The binder covered a mixed surface of helices and loops on its target, a protein known here simply as Cytoplasmic protein. The patch offered leucines and aromatic rings, exposed backbone, and several lysines and arginines.

Target sequence: MEFDYSLDFKHIDFRSSPELYRVGKGEQGVLLVEPYKSEILPYWRFKTPEIAKESSEKIYELFLNYLEQDDFVGADMARKFLQMGYTRSRRYANHKSGRKYKANPQKAGSEEAEKQARKEVLPLEVDPVKAESAAIFKEKWTLAKTNEKYLQLMKKHRQMYEQAK

Starting minibinder, 65 residues: MSSFGHALVLEELYDKAVKDGVLSEKEKKLLLSMIEKAKKGDYDSFTKEEKAVKEKAFDHKLAKR

At the outset, the binder's N-terminal loop lay against target Y5. Its first helix placed L8 and V9 around target L31 and L32, and paired E12 with target K37. From its third helix, E55, F58, D59 and L62 reached across target R88, Y92, L31 and L41, while its terminal R65 hydrogen-bonded to target backbone.

Each round mutated the best design so far, called the template. All structures and changes in binding came from computation, and none was checked by measurement.

## Round 1: G5P and V9I

In the G5P and V9I variant, the binder's predicted hold on the target was weaker. G5, in the N-terminal loop, had shared a backbone hydrogen bond with target Y5, and V9 had rested on target L31 and L32. The variant could not be placed reliably. Proline restricts the backbone and lacks an amide hydrogen, which might have unsettled the loop, but its effect could not be separated from that of the larger isoleucine. The template stayed as it was.

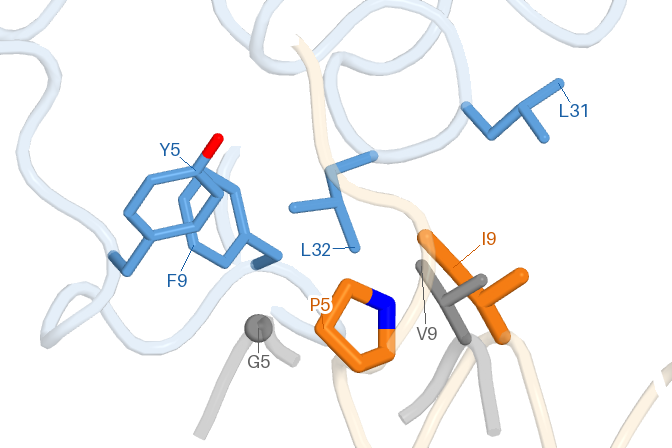
G5P and V9I beside target Y5, F9, L31 and L32, with old side chains gray, new ones orange and target residues blue. Only one of the repeated predictions is pictured each time, with dashes for its possible hydrogen bonds; some don't hold up in repeat predictions, and the text doesn't count them.

## Round 2: L8F

Given L8F, the variant was expected to fall short of the template in binding. Leucine had leaned on target K10 and L32, whereas phenylalanine found no lasting partner. The binder shifted, bringing its H6 onto target F9 and L32 but breaking the bond from its G5 to target Y5. The rigid ring probably fitted this spot poorly, and leucine stayed.

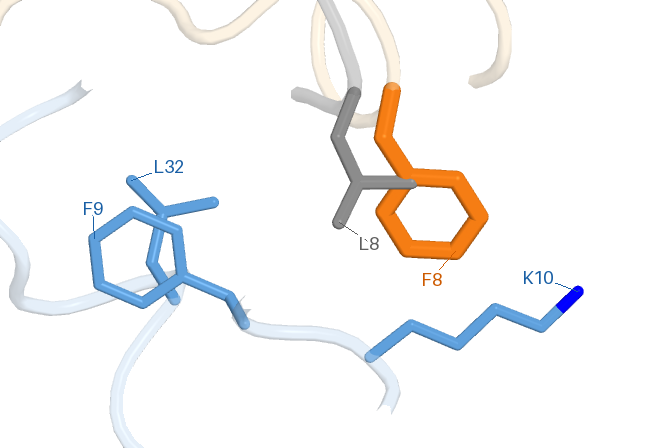
L8F with target F9, K10 and L32.

## Round 3: E55D

The third helix received E55D, and the predicted outcome was a decline in binding. E55 had formed a salt bridge with target R88, and with aspartate no dependable bound arrangement emerged. Aspartate keeps the charge but is one methylene shorter, so reach seemed to matter. Glutamate was retained.

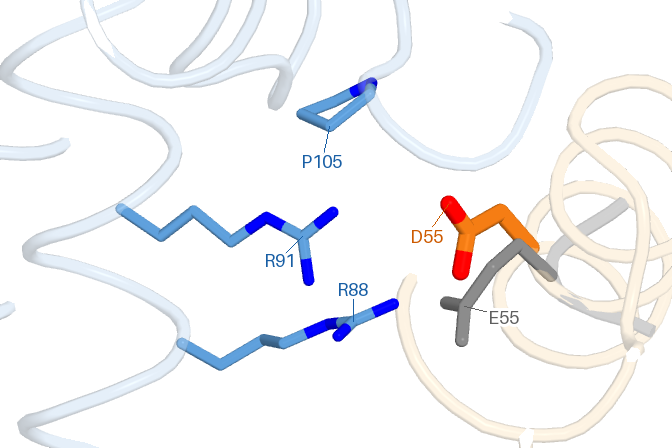
E55D with target R88, R91 and P105.

## Round 4: L8I

L8I was evaluated for its effect on binding, and the computed call was roughly neutral. Isoleucine met target K10 and L32 just as leucine had, suggesting that the site tolerated different branching in an aliphatic side chain of the same size. The template kept L8.

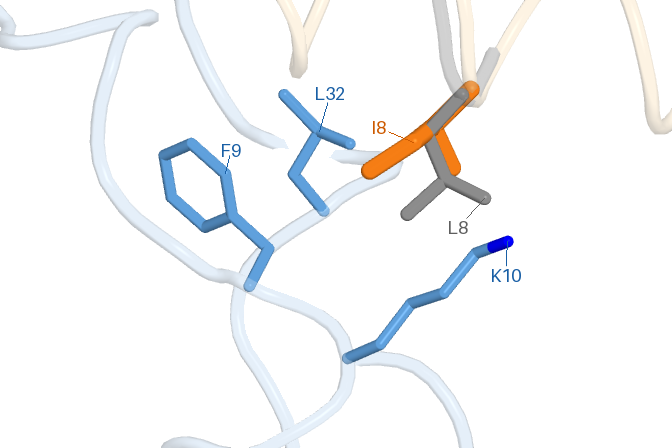
L8I with target F9, K10 and L32.

## Round 5: H6M and F58Q

In this binder, H6M with F58Q sharply reduced predicted binding. H6 had lain against target Y5, and F58 against target L31 and R88. The variant had no well-defined position on the target. Trading a phenyl ring for a polar amide plausibly removed useful packing, though the loop mutation could also have contributed. Neither was kept.

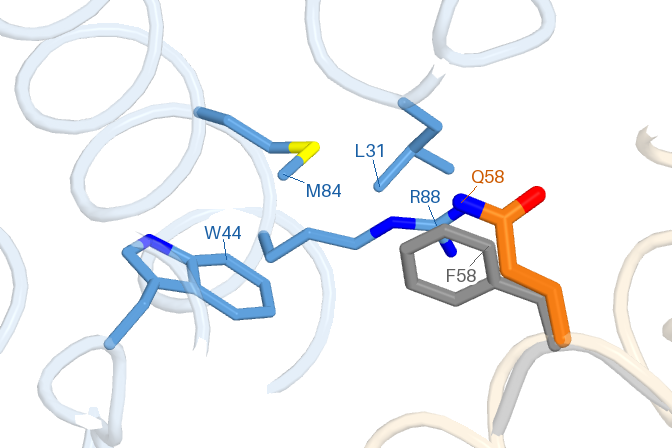
F58Q, with the variant laid onto the earlier design's pose, near target L31, W44, M84 and R88.

## Round 6: L62Y

Given L62Y, modelled binding rose. From the third helix, tyrosine kept leucine's contacts with target L31 and L41, and elsewhere binder F4 gained a backbone hydrogen bond with target Y5. The broader ring may have covered the leucine patch more fully. This variant became the template.

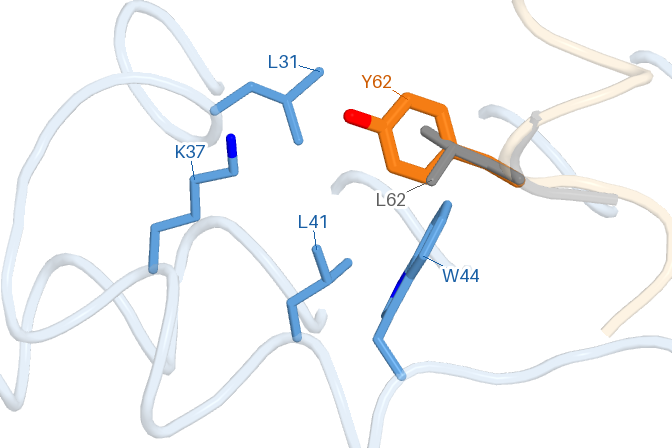
L62Y with target L31, K37, L41 and W44.

## Round 7: L8D and A63Q

With L8D and A63Q, the binder's predicted grip was weaker. D8 formed a salt bridge with target K10 but gave up target L32. In the third helix, A63 had sat against target F46 and Y92, and glutamine kept only F46. The binder moved, and although its N-terminus found new contacts, its F4 and G5 lost their backbone bonds to target Y5 and its D59 no longer packed against target Y92. The new charge pair apparently could not repay these losses, and both mutations were dropped.

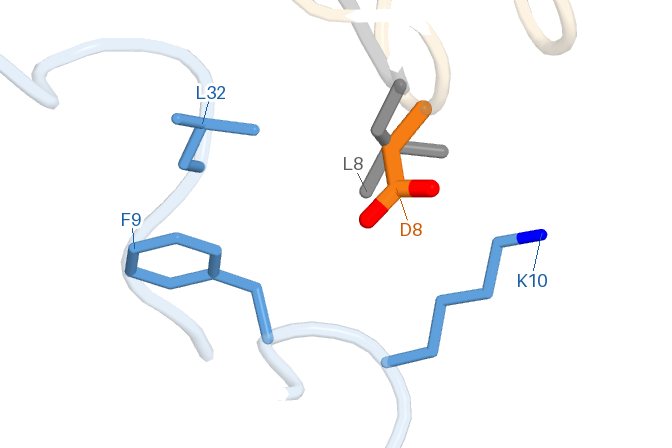
L8D with target F9, K10 and L32.

## Round 8: F58S and D59K

Carrying F58S and D59K, the variant was expected to bind far less well than the template. F58 had rested on target R88, and D59 had hydrogen-bonded to target Y92. No trustworthy placement was found afterward. Serine stripped away the ring, while lysine brought positive charge toward an already basic surface, and either could have done the damage. The template was unchanged.

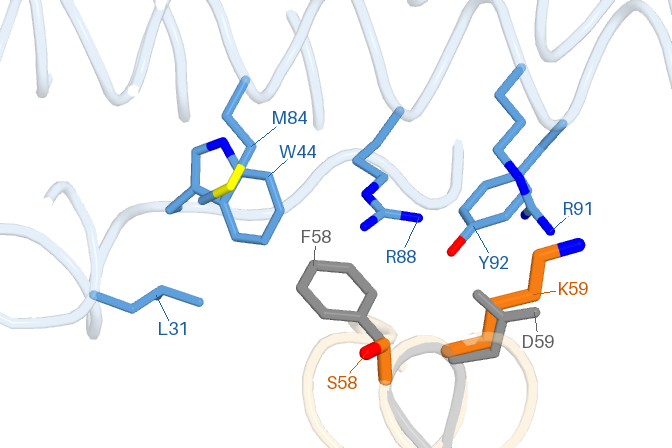
F58S and D59K, with the variant laid onto the earlier design's pose, near target L31, R88, R91 and Y92.

## Round 9: G5P and V9I

G5P and V9I were introduced again, now alongside Y62, and the predicted outcome was an improvement in binding. I9 kept valine's contacts with target L31 and L32, while P5 lost glycine's backbone bond and made no persistent contact. The binder resettled, with its S2 against target E27 and its H6 hydrogen-bonded to the backbone of target Y5. Binder F4 traded its backbone bond with that tyrosine for packing, and binder L8 slipped off target L32.

Only L62Y distinguished this variant from that of round 1, so a firmer third-helix anchor may have let the loop rearrange productively. Both mutations joined the template.

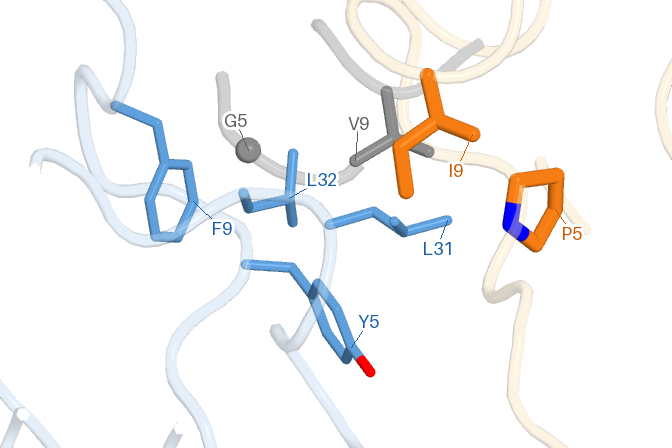
G5P and V9I with target Y5, F9, L31 and L32.

## Round 10: K64E

When K64E was assessed for binding, the computed call was favorable. Lysine and glutamate alike only grazed target K47 from the binder's C-terminal loop, so direct contacts did not explain the gain. Reversing the charge near a target lysine probably helped through longer-range electrostatics. E64 was carried forward.

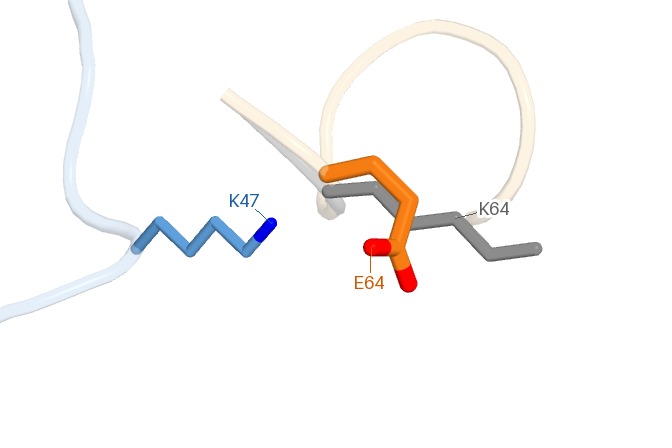
K64E with target K47.

## Round 11: F58Y and A63L

Together, F58Y and A63L greatly reduced predicted binding. Y58 hydrogen-bonded to target R88 where phenylalanine had packed against it, and L63 reached that same arginine while keeping target F46 and Y92. Meanwhile, binder E55 lost its salt bridge to target R88. The new side chains may have drawn or crowded the arginine away from a better partner, though neither was tested alone. Both were discarded.

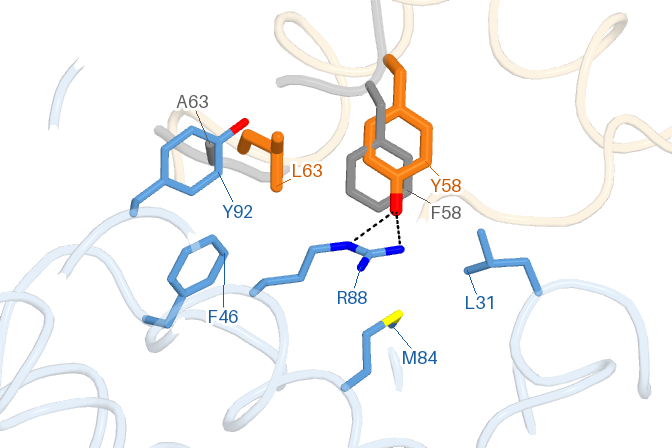
F58Y and A63L with target L31, F46, M84, R88 and Y92.

## Round 12: Y62R

With Y62R, modelled binding dropped steeply. Y62 had by now nestled against target L31, L41 and W44, and the arginine variant had no convincing bound position. This patch had accepted leucine and preferred tyrosine, so burying a charge there was probably costly. Tyrosine stayed.

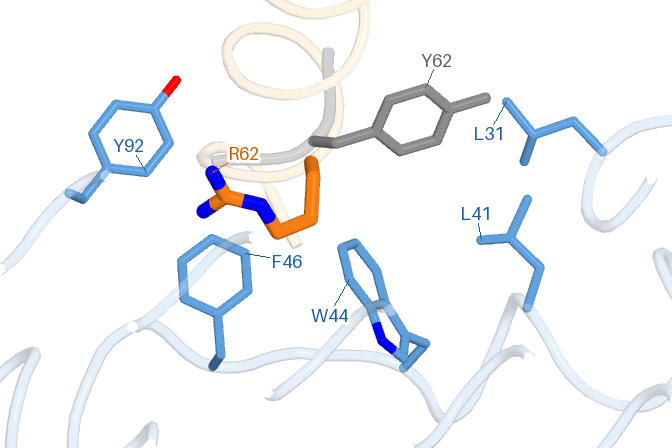
Y62R with target L31, L41, W44, F46 and Y92.

## Round 13: E12M

In the E12M variant, the predicted hold on the target was much weaker. The first helix lost its salt bridge to target K37, and methionine merely brushed that lysine and target L31. Binder S2 also left target E27. Extra packing by binder F58 and R65 did not compensate, which pointed to the charge pair as an important anchor. E12 was retained.

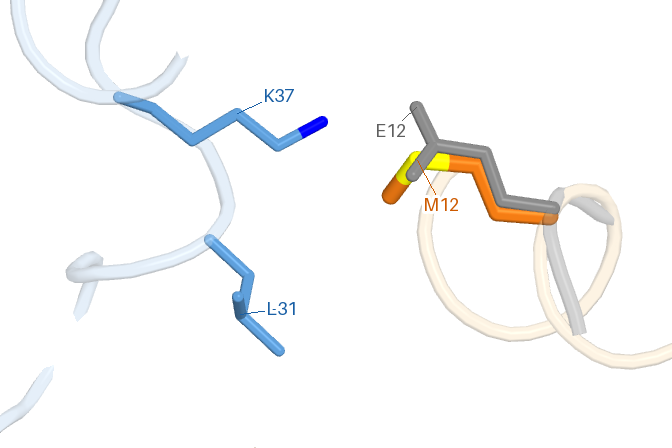
E12M with target L31 and K37.

## Round 14: S2W and R65Y

Given S2W and R65Y, at opposite ends of the chain, binding was expected to fall far short of the template's. W2 kept serine's contact with target E27 and added target M84 and R88. Y65 spread over target L41, W44, R45 and F46 and made backbone hydrogen bonds with target F46 and K47. However, arginine's bonds to the backbone of target L41 and W44 disappeared, binder Y62 left target L41, and binder A63 left target Y92. The bulky ends seemed to gain contacts at the expense of the third helix's seating, and neither was kept.

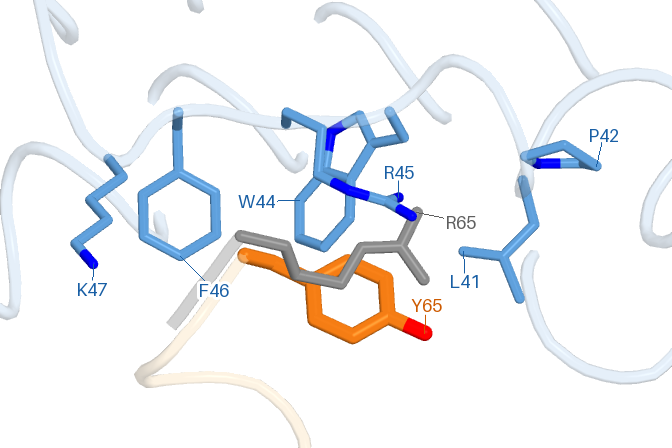
R65Y with target L41, P42, W44, R45, F46 and K47.

## Round 15: D59W

The third helix took D59W, and the predicted result was better binding. Aspartate had both touched and hydrogen-bonded to target Y92, whereas tryptophan simply lay against it. A broad indole against the tyrosine was presumably worth more than the lost bond. W59 entered the template.

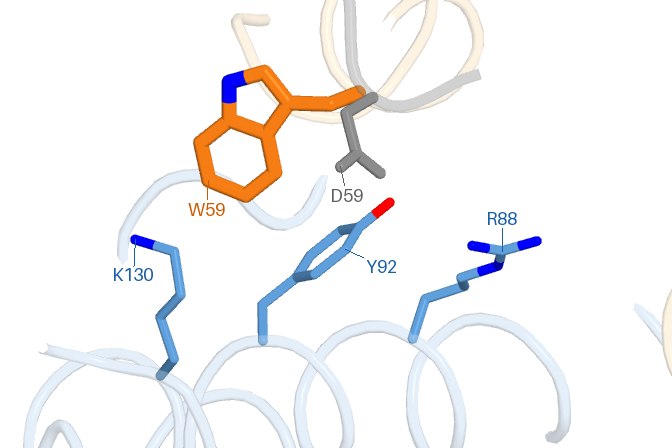
D59W with target R88, Y92 and K130.

## Round 16: E64K

E64K restored the original lysine, and the computed verdict on binding was unfavorable. Either residue only skimmed target K47, although binder E55 now lost its packing against target R91. The result mirrored round 10 and supported the electrostatic reading. E64 stayed.

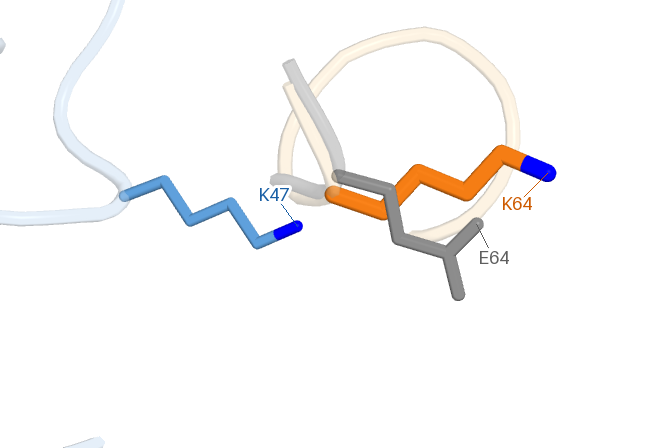
E64K with target K47.

## Round 17: F4A

In this binder, F4A cut predicted binding severely. The phenyl ring had rested on target Y5, and alanine held no stable contact. As the binder shifted, its P5 took over target F9 and L32 from its H6, which moved to target Y5, and its Y62 lost target L31. F4 therefore appeared to keep the loop in register, with effects reaching the third helix. It was retained.

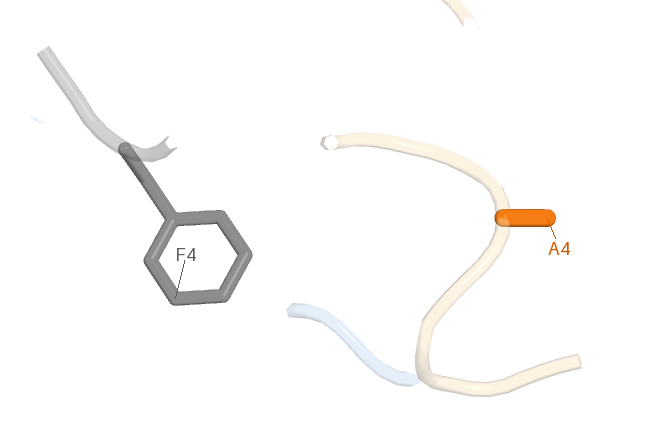
F4A, with the old binder laid onto the new pose and no target residue close enough to be drawn.

## The resulting design

The best design came from round 15 and carried G5P, V9I, D59W, L62Y and K64E. It was predicted to bind far better than the starting design, through a well-defined modelled interface.

Final sequence: MSSFPHALILEELYDKAVKDGVLSEKEKKLLLSMIEKAKKGDYDSFTKEEKAVKEKAFWHKYAER

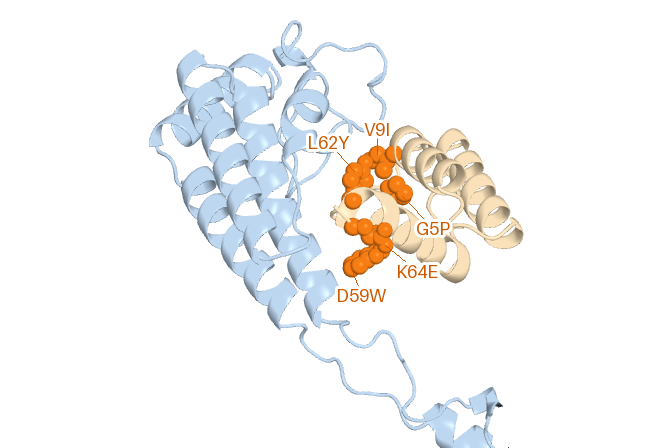
The whole final complex, with the target pale blue, the binder pale orange and side chains that differ from the start as orange spheres.

## What this target wants

The predictions favored aromatic side chains at three binder positions: Y62 on target L31, L41 and W44, W59 on target Y92, and F4 on target Y5. Around target L32 they favored aliphatic residues, with leucine or isoleucine at binder position 8. I9 and P5 were tested only as a pair, and helped only once Y62 was present.

The target's basic residues were best met by binder glutamates, with E12 at target K37, E55 at target R88 and R91, and E64 loosely near target K47. The predictions also favored keeping binder F58 against target R88, a small A63 against target F46 and Y92, and R65 bonded to target backbone, though these three were only ever mutated alongside another position.

They disfavored a charge at binder position 62, a ring at 8, a shorter acid at 55, a lysine at 64, and loss of the acid at 12 or the ring at 4. Added contacts were a poor guide on their own, since several variants gained them while displacing established interactions and were predicted to bind worse.